The target was a carboxymuconolactone decarboxylase family protein from Georgenia, possibly a single domain of it, and its partner was a helical minibinder of 66 residues.

Target sequence: MAAERQGVSRRLMELVNVRASQLNGCARCLDEHIPRALEAGETIQRIGVLPAWRETRLFDEVERAALEITESVTQDSGHLADDDRRRLREVLGDERFSLVAWIAITINSYNRVSILSGHQPRHRD

Starting binder: MSFEDMLELLKILLELYKGFLEELYGKEKAEEIIKRGREIIDEKDDPFDAMEALDEYLIEVVNEKQ

In silico complex, binder last:
């Protein structure tokens, strides 16, 4: 019943998707992924403070590791200092590290396509 | 740039991911994962639904720890 400390989950996946989409400024991807994050158990508070994730304790060790990878893939082409790469792999293990990297790479690709294509948020009721 | 193009992009990315899956799980398991992943993508018309379904499957793979 302690879902807040689980490893990789839909909630973590959508946290990666939302963060990358914030950094790239992809309005369509934010419109797609924020509702999906909420459906997966995220909160408006955590999404709202996500750009300041380094400054708060609302994100646990696994989530913070995923966010570091996401920011590296999105803003630094995947570069990580050797010590950071080692630390992050110790936190996540090889399988979760690889999956988080996959999620970050795929959302970045979608961000680029959607932005260049001029995709817009859908109207909502 | 159509939703069909985004679905095809996801398939291409999944194929490129195969090498990492082989390192983690071996060739036979990696081929199984790729085959299932492509089937999942083919079941969806919406590329965001496809991404979600594929990633949920990959999450299951990681969580099973085969």
């Amino acid at each position: 019943m302690a879902a807040e400390r689980q490893g990789v989950s839909r909630r973590l996946m959508e946290l990666v998707n939302v963060r990358a989409s914030q950094l790239n400024g992809c309005a369509r991807c934010l419109d797609e992924h924020i509702p999906r994050a909420l459906e997966a158990g995220e909160t408006i508070q955590r999404i709202g403070v996500l750009p300041a994730w380094r400054e708060t304790r609302l994100f646990d060790e696994v989530e913070r590791a995923a966010l570091e990878i996401t920011e590296s893939v999105t803003q630094d082409s995947g570069h990580l200092a050797d010590d950071d790469r080692r630390r992050l792999r110790e936190v996540l293990g090889d399988e979760r590290f690889s999956l988080v990297a996959w999620i970050a790479i795929t959302i970045n690709s979608y961000n680029r396509v959607s932005i260049l294509s001029g995709h817009q948020p859908r109207h909502r009721d | 740039m159509s939703f069909e193009d985004m679905l095809e992009l996801l398939k291409i990315l999944l194929e490129l991911y195969k090498g990492f899956l082989e390192e983690l799980y071996g060739k036979e398991k990696a081929e199984e994962i790729i085959k299932r992943g492509r089937e999942i993508i083919d079941e969806k018309d919406d590329p965001f639904d496809a991404m979600e379904a594929l990633d949920e499957y990959l999450i299951e793979v990681v969580n099973e720890k085969q």

The site was mostly helical. Target residues L99, W102, T106, I107, Y110 and V113 formed a largely nonpolar stretch, bordered by charged groups such as R10, E32, R36 and E95, and the binder laid its first and third helices against it. Nothing was tested at the bench: all structures and effects on binding were model predictions. Each mutant was built on and compared with the best design so far, called the reference.

I12A+Y17F left predicted affinity about the same. Binder position 12 made no lasting contact with either side chain. Binder Y17 had hydrogen-bonded to target S98, including its backbone, and phenylalanine gave up those bonds while keeping a ring against target W102. The hydroxyl seemed dispensable here, and the starting design remained the reference.

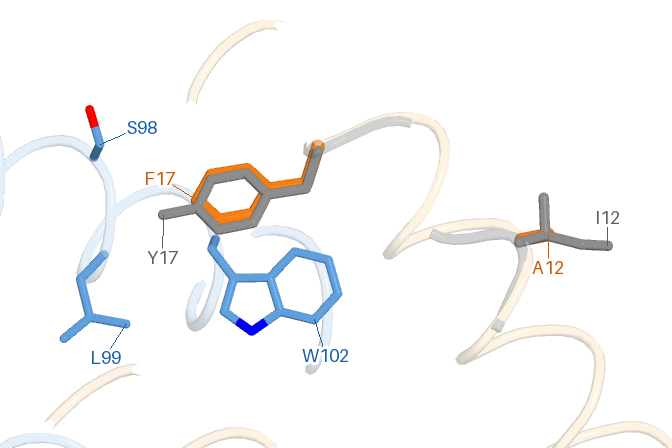
Y17F and I12A near target S98, L99 and W102, with old side chains gray, new ones orange and target residues blue. Dashes in these pictures mark polar contacts in a single prediction; the text counts only contacts that most of the models share.

L58K+I59V underperformed badly in silico. In the binder's third helix, K58 still lay against target L99 and W102, but brought a charge to a greasy surface. The shorter V59 kept target V8 and M13 while losing S9 and L99, and binder D55 lost its hydrogen bond to W102. Either swap could have been responsible.

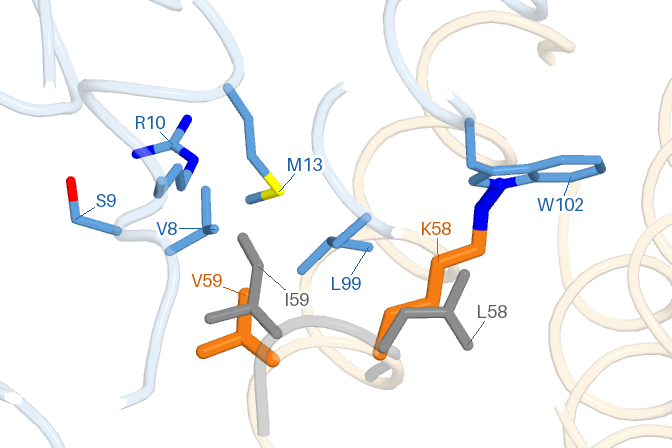
I59V and L58K with target V8, S9, M13, L99 and W102.

For L10K+L54W, predicted affinity was much lower. Both binder leucines had rested on target W102. K10 moved toward target T106 instead, and W54, despite its size, only grazed W102. Binder L14 lost touch with that ring too, suggesting that added charge, added bulk or both had disturbed the nonpolar cluster around it.

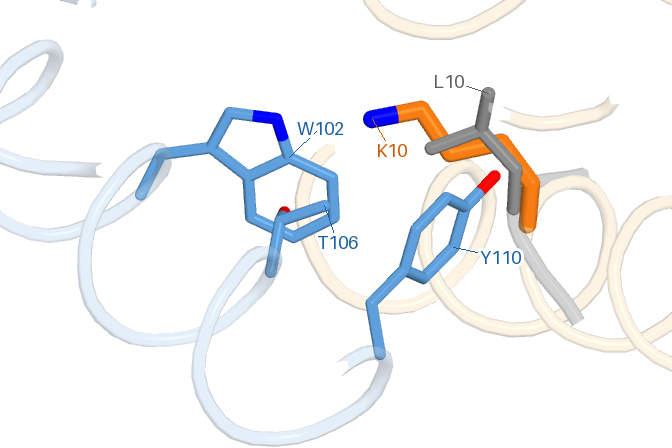
L10K with target W102, T106 and Y110.

M51K+E52Q was superior by the score and became the reference. Binder K51 preserved methionine's packing on target T106, I107 and Y110, and added hydrogen bonds to N17 and T106. Lysine can do both jobs because its amine sits at the end of a hydrocarbon chain. Binder Q52 traded salt bridges with target R10 and R36 for hydrogen bonds, and removed a negative charge from beside target E14. Better polar pairing and less repulsion were both plausible contributors.

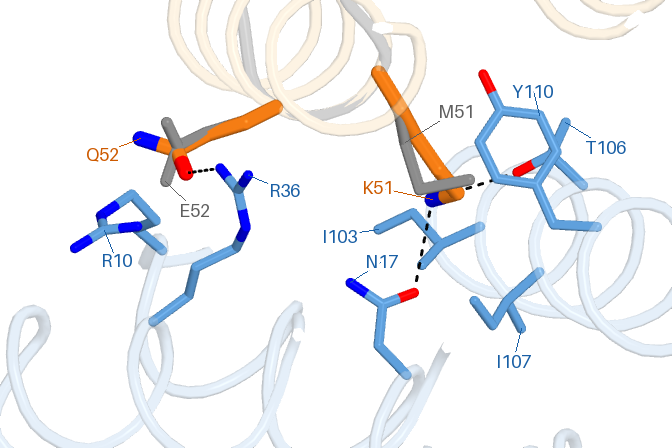
M51K and E52Q with target R10, N17, R36, T106, I107 and Y110.

Y25I+F48T+K51H was expected to hurt severely, and no reliable binding arrangement emerged. In the reference, binder Y25 had hydrogen-bonded to target E95, F48 had covered R28, C29, E32, H33 and Y110, and K51 had reached N17 and T106. Isoleucine lacks a hydroxyl, threonine offers little surface and histidine has less reach, so each was a suspect.

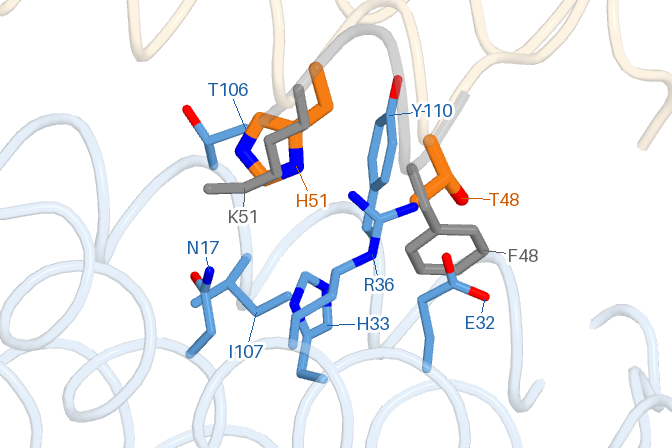
K51H and F48T with target N17, E32, H33, T106 and Y110.

Y25N+P47L was far inferior by the score, again without a trustworthy model of the complex. Binder P47, at the start of the third helix, had leaned on target Y110 and hydrogen-bonded to it through the backbone. Leucine may have loosened that geometry, while asparagine at 25 may have been too short to reach target E95.

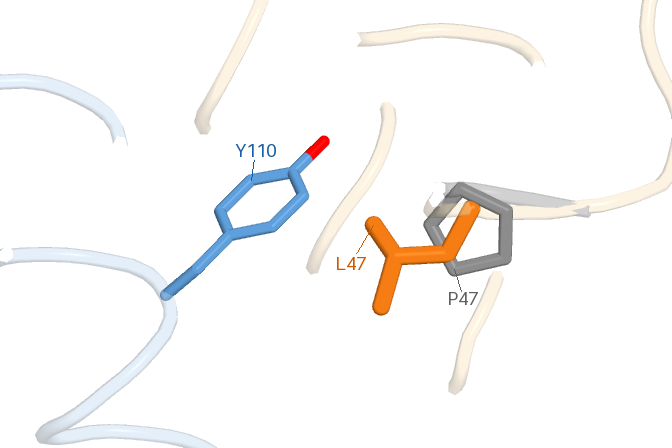
P47L with target Y110.

Predicted affinity fell steeply with M1H+L10K+D55M. Binder H1 gave up the packing on target V113 and the backbone bonds to S117 and H119. K10 again left W102, this time for T106 and Y110. Binder M55 lay against target M13, W102 and T106, but no longer made aspartate's hydrogen bond to W102. The extra nonpolar contact evidently did not make up for the combined losses.

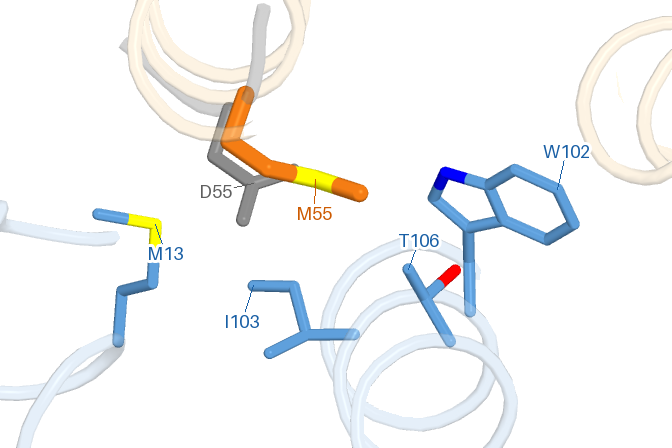
D55M with target M13, W102, I103 and T106.

L24N+K51T underperformed the reference by a wide margin in silico. Binder N24 stayed against target D94 and E95 and gained a hydrogen bond to S98, while binder Y17 and Y25 lost their bonds to S98 and E95. The short T51 only brushed target Y110, abandoning N17, T106 and I107. That retreat was a likely cost, though it was not tested alone.

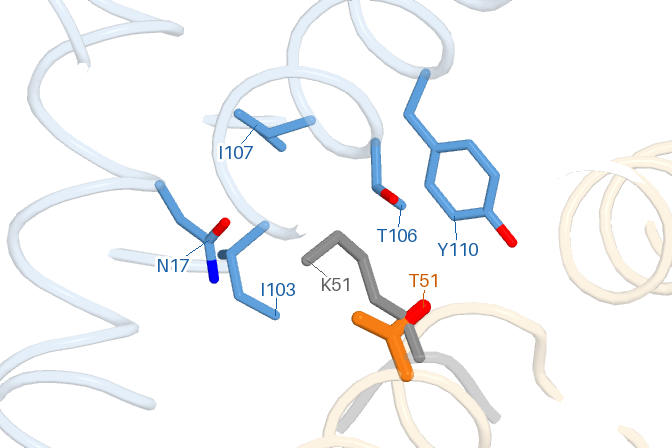
K51T with target N17, T106, I107 and Y110.

L54R+D55L was expected to hurt greatly, and the model could not place the binder with confidence. Binder L54 had packed against target W102, while D55 had hydrogen-bonded to it and touched M13. The swaps reversed this pattern, presumably putting a charge where packing was needed and a hydrocarbon where the indole NH had found a partner.

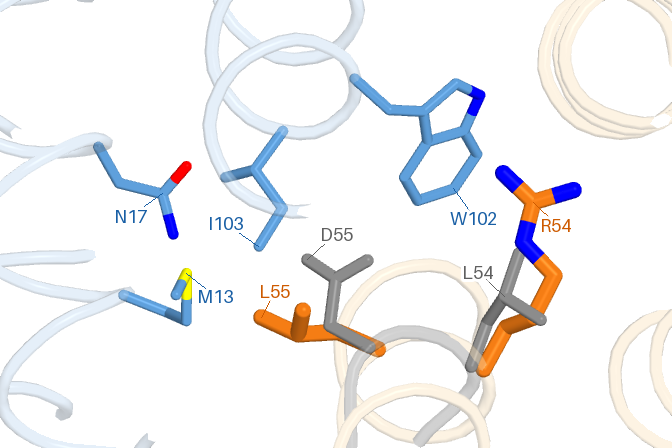
D55L and L54R with target M13, N17, W102 and I103.

M6Q+K51F+V62H gave far lower predicted affinity and no dependable complex. Binder M6 had lain on target Y110 and V113, and V62 on E95 and L99, and both became more polar. Phenylalanine at 51 could not supply lysine's hydrogen bonds. With no new contacts to inspect, the blame could not be divided.

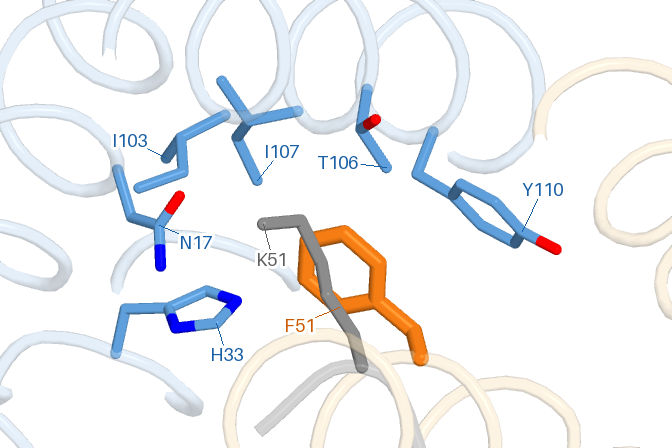
K51F with target N17, H33, T106, I107 and Y110.

L9M+E56M outperformed the reference in silico and replaced it. In the binder's first helix, L9 had only skimmed target S109 and V113, whereas the longer, flexible M9 settled against both and against Y110. Binder M56 kept its packing on target R10 but surrendered the salt bridge. Fuller coverage near Y110 may have explained the gain, and the ion pair appeared not to be essential.

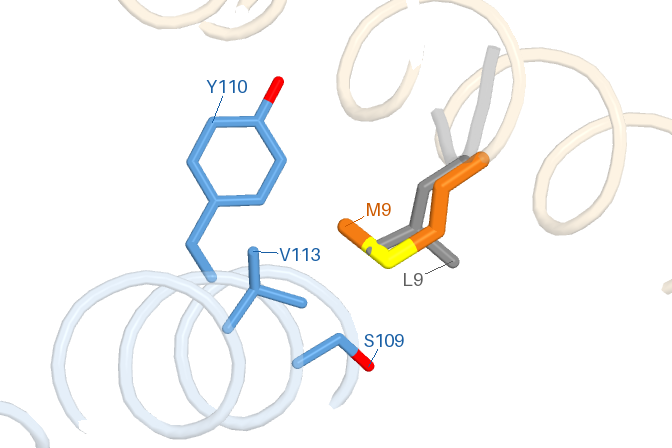
L9M with target S109, Y110 and V113.

L14F+Y17F was inferior by the score. Both binder phenylalanines lay against target W102, as their predecessors had, and the hydrogen bonds to target S98 disappeared. Losing those bonds had cost little earlier, so the contacts alone did not explain the drop.

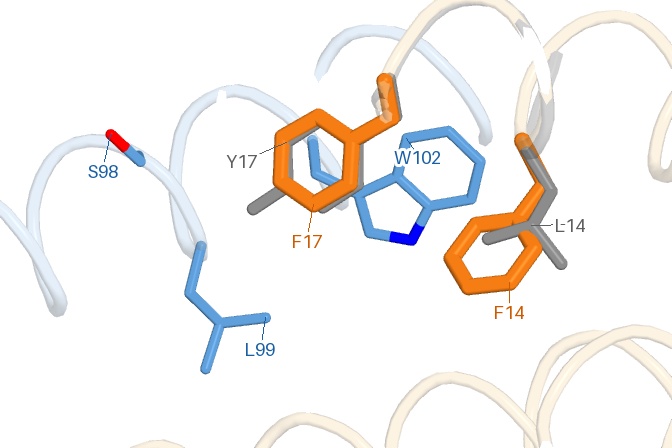
Y17F and L14F with target S98, L99 and W102.

With L14F+F20T+K65H, predicted affinity was higher, and this mutant became the reference. Binder K65 had made no stable contact, but H65, near the end of the third helix, packed against target E95 and hydrogen-bonded to it. F14 stayed on target W102, and position 20 remained at the fringe of S98. Elsewhere, binder F3 gained target H119, while L13 left T106 and L54 left W102. The new bond to E95 was an attractive but unproven explanation. F14 was at least acceptable in this setting, where Y17 was retained.

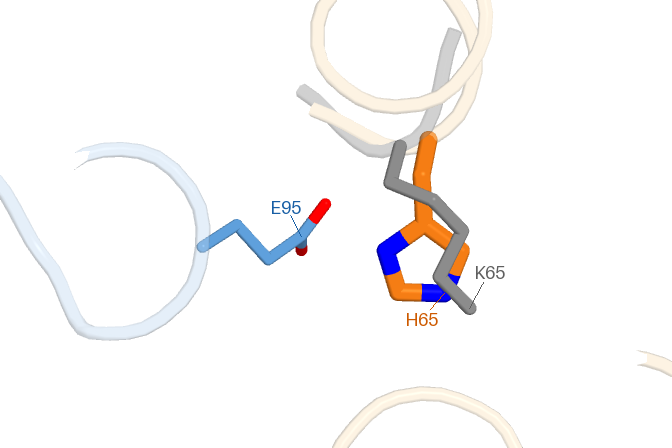
K65H with target E95.

S2N+E31A was expected neither to help nor to hurt. Neither binder position engaged the target steadily before or after. Binder F3 slipped off target H119 without a clear penalty, which suggested that this contact mattered little.

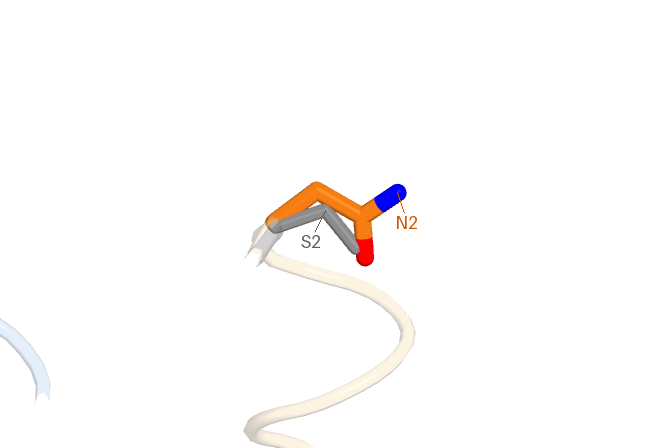
S2N, with no target residue close enough to be drawn.

F3L+Y17F+L58S proved far inferior by the score. Binder L3 lost target H119 and F17 lost S98, contacts that other mutants had shed cheaply. The small, polar S58 hardly reached target L99 and W102, where leucine had fitted. Binder K51 and D55 also lost their hydrogen bonds to T106 and W102, and I59 left L99. Position 58 was thus the likeliest culprit, consistent with the earlier lysine mutant there.

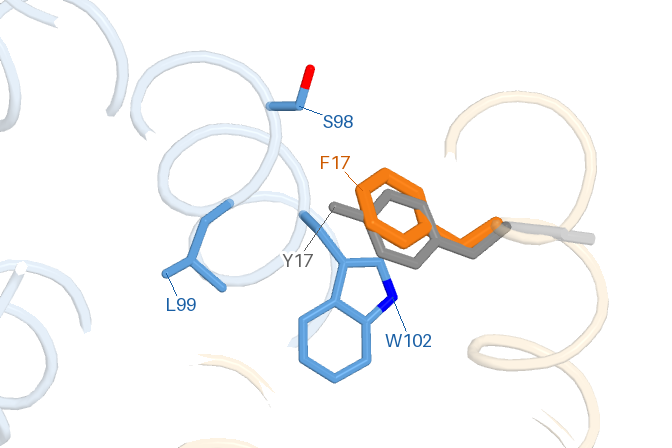
Y17F with target S98, L99 and W102.

L16G+Y17F performed on a par with the reference in silico and was not kept. Binder position 16 had no regular target partner. F17 held on to target W102 without bonding to S98, and binder L54 regained W102. Even glycine, usually unfavorable in a helix, was tolerated here.

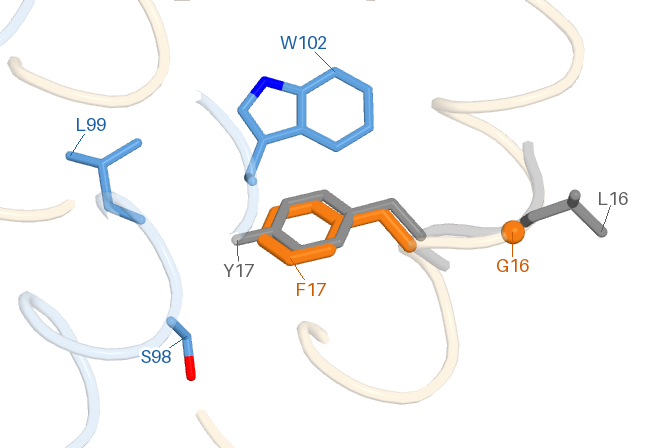
Y17F and L16G with target S98, L99 and W102.

L13I+F48D+K51R lowered predicted affinity. Binder I13 stayed on target W102, and R51 kept lysine's contacts while adding a hydrogen bond to H33. Binder D48 formed a salt bridge with target R28, but sat beside the like-charged E32 and lost the ring's contacts with C29, H33 and Y110. Binder Y25 also lost its bond to target E95. The new polar pairs probably could not repay the missing aromatic surface and the repulsion.

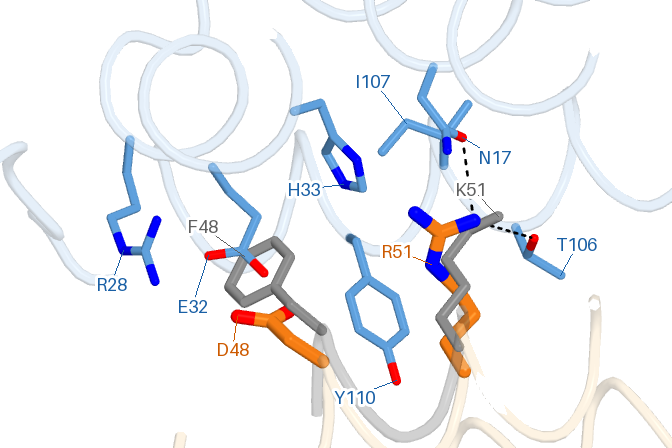
K51R and F48D with target N17, R28, E32, H33, T106 and Y110.

S2N+Y17F+I34V was roughly level with the reference by the score and was not adopted. Binder positions 2 and 34 stayed clear of the target. F17 once more kept target W102 while dropping the bonds to S98, and F3 lost H119, with no evident net cost.

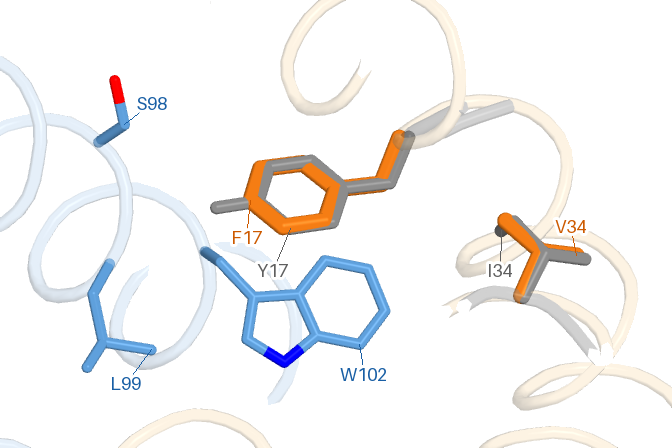
Y17F and I34V with target S98, L99 and W102.

The best design overall therefore carried L9M+L14F+F20T+M51K+E52Q+E56M+K65H. Its predicted affinity was far higher than that of the starting binder, and its interface was modelled with confidence.

Final binder: MSFEDMLEMLKILFELYKGTLEELYGKEKAEEIIKRGREIIDEKDDPFDAKQALDMYLIEVVNEHQ

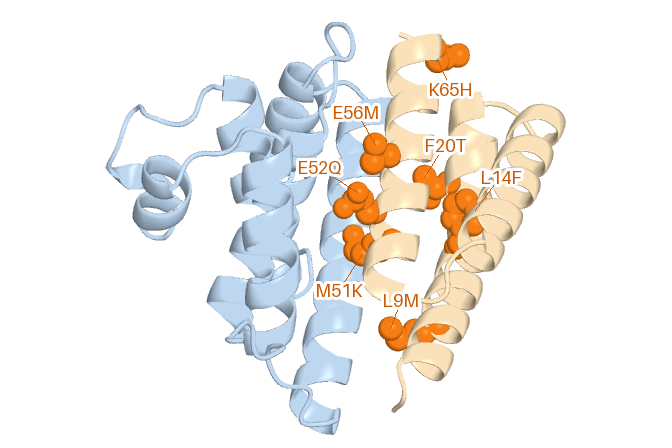
The whole final complex, with the target pale blue, the binder pale orange and side chains that differ from the start as orange spheres.

Because swaps always came in groups, the lessons for single positions were inferences. The predictions favored a nonpolar cradle for target W102 and L99, built from binder L10, L13, F14, a ring at 17, L58 and I59, with D55 hydrogen-bonding to the indole. Around target Y110 they favored methionines at binder positions 6 and 9, P47, an aromatic F48, and at 51 a long side chain with a hydrogen-bonding tip that could reach N17 and T106. At the rim they favored uncharged Q52 and M56 facing the target's arginines, and Y25 and H65 bonding to target E95.

Binder positions 2, 12, 16, 31 and 34 tolerated the swaps tried, and the hydroxyl of Y17 was usually expendable. The predictions argued against positive charge at binder positions 10, 54 and 58, a small polar residue at 58, nonpolar replacements for D55, short or ring-bearing side chains at 51, and an acid at 48 beside target E32.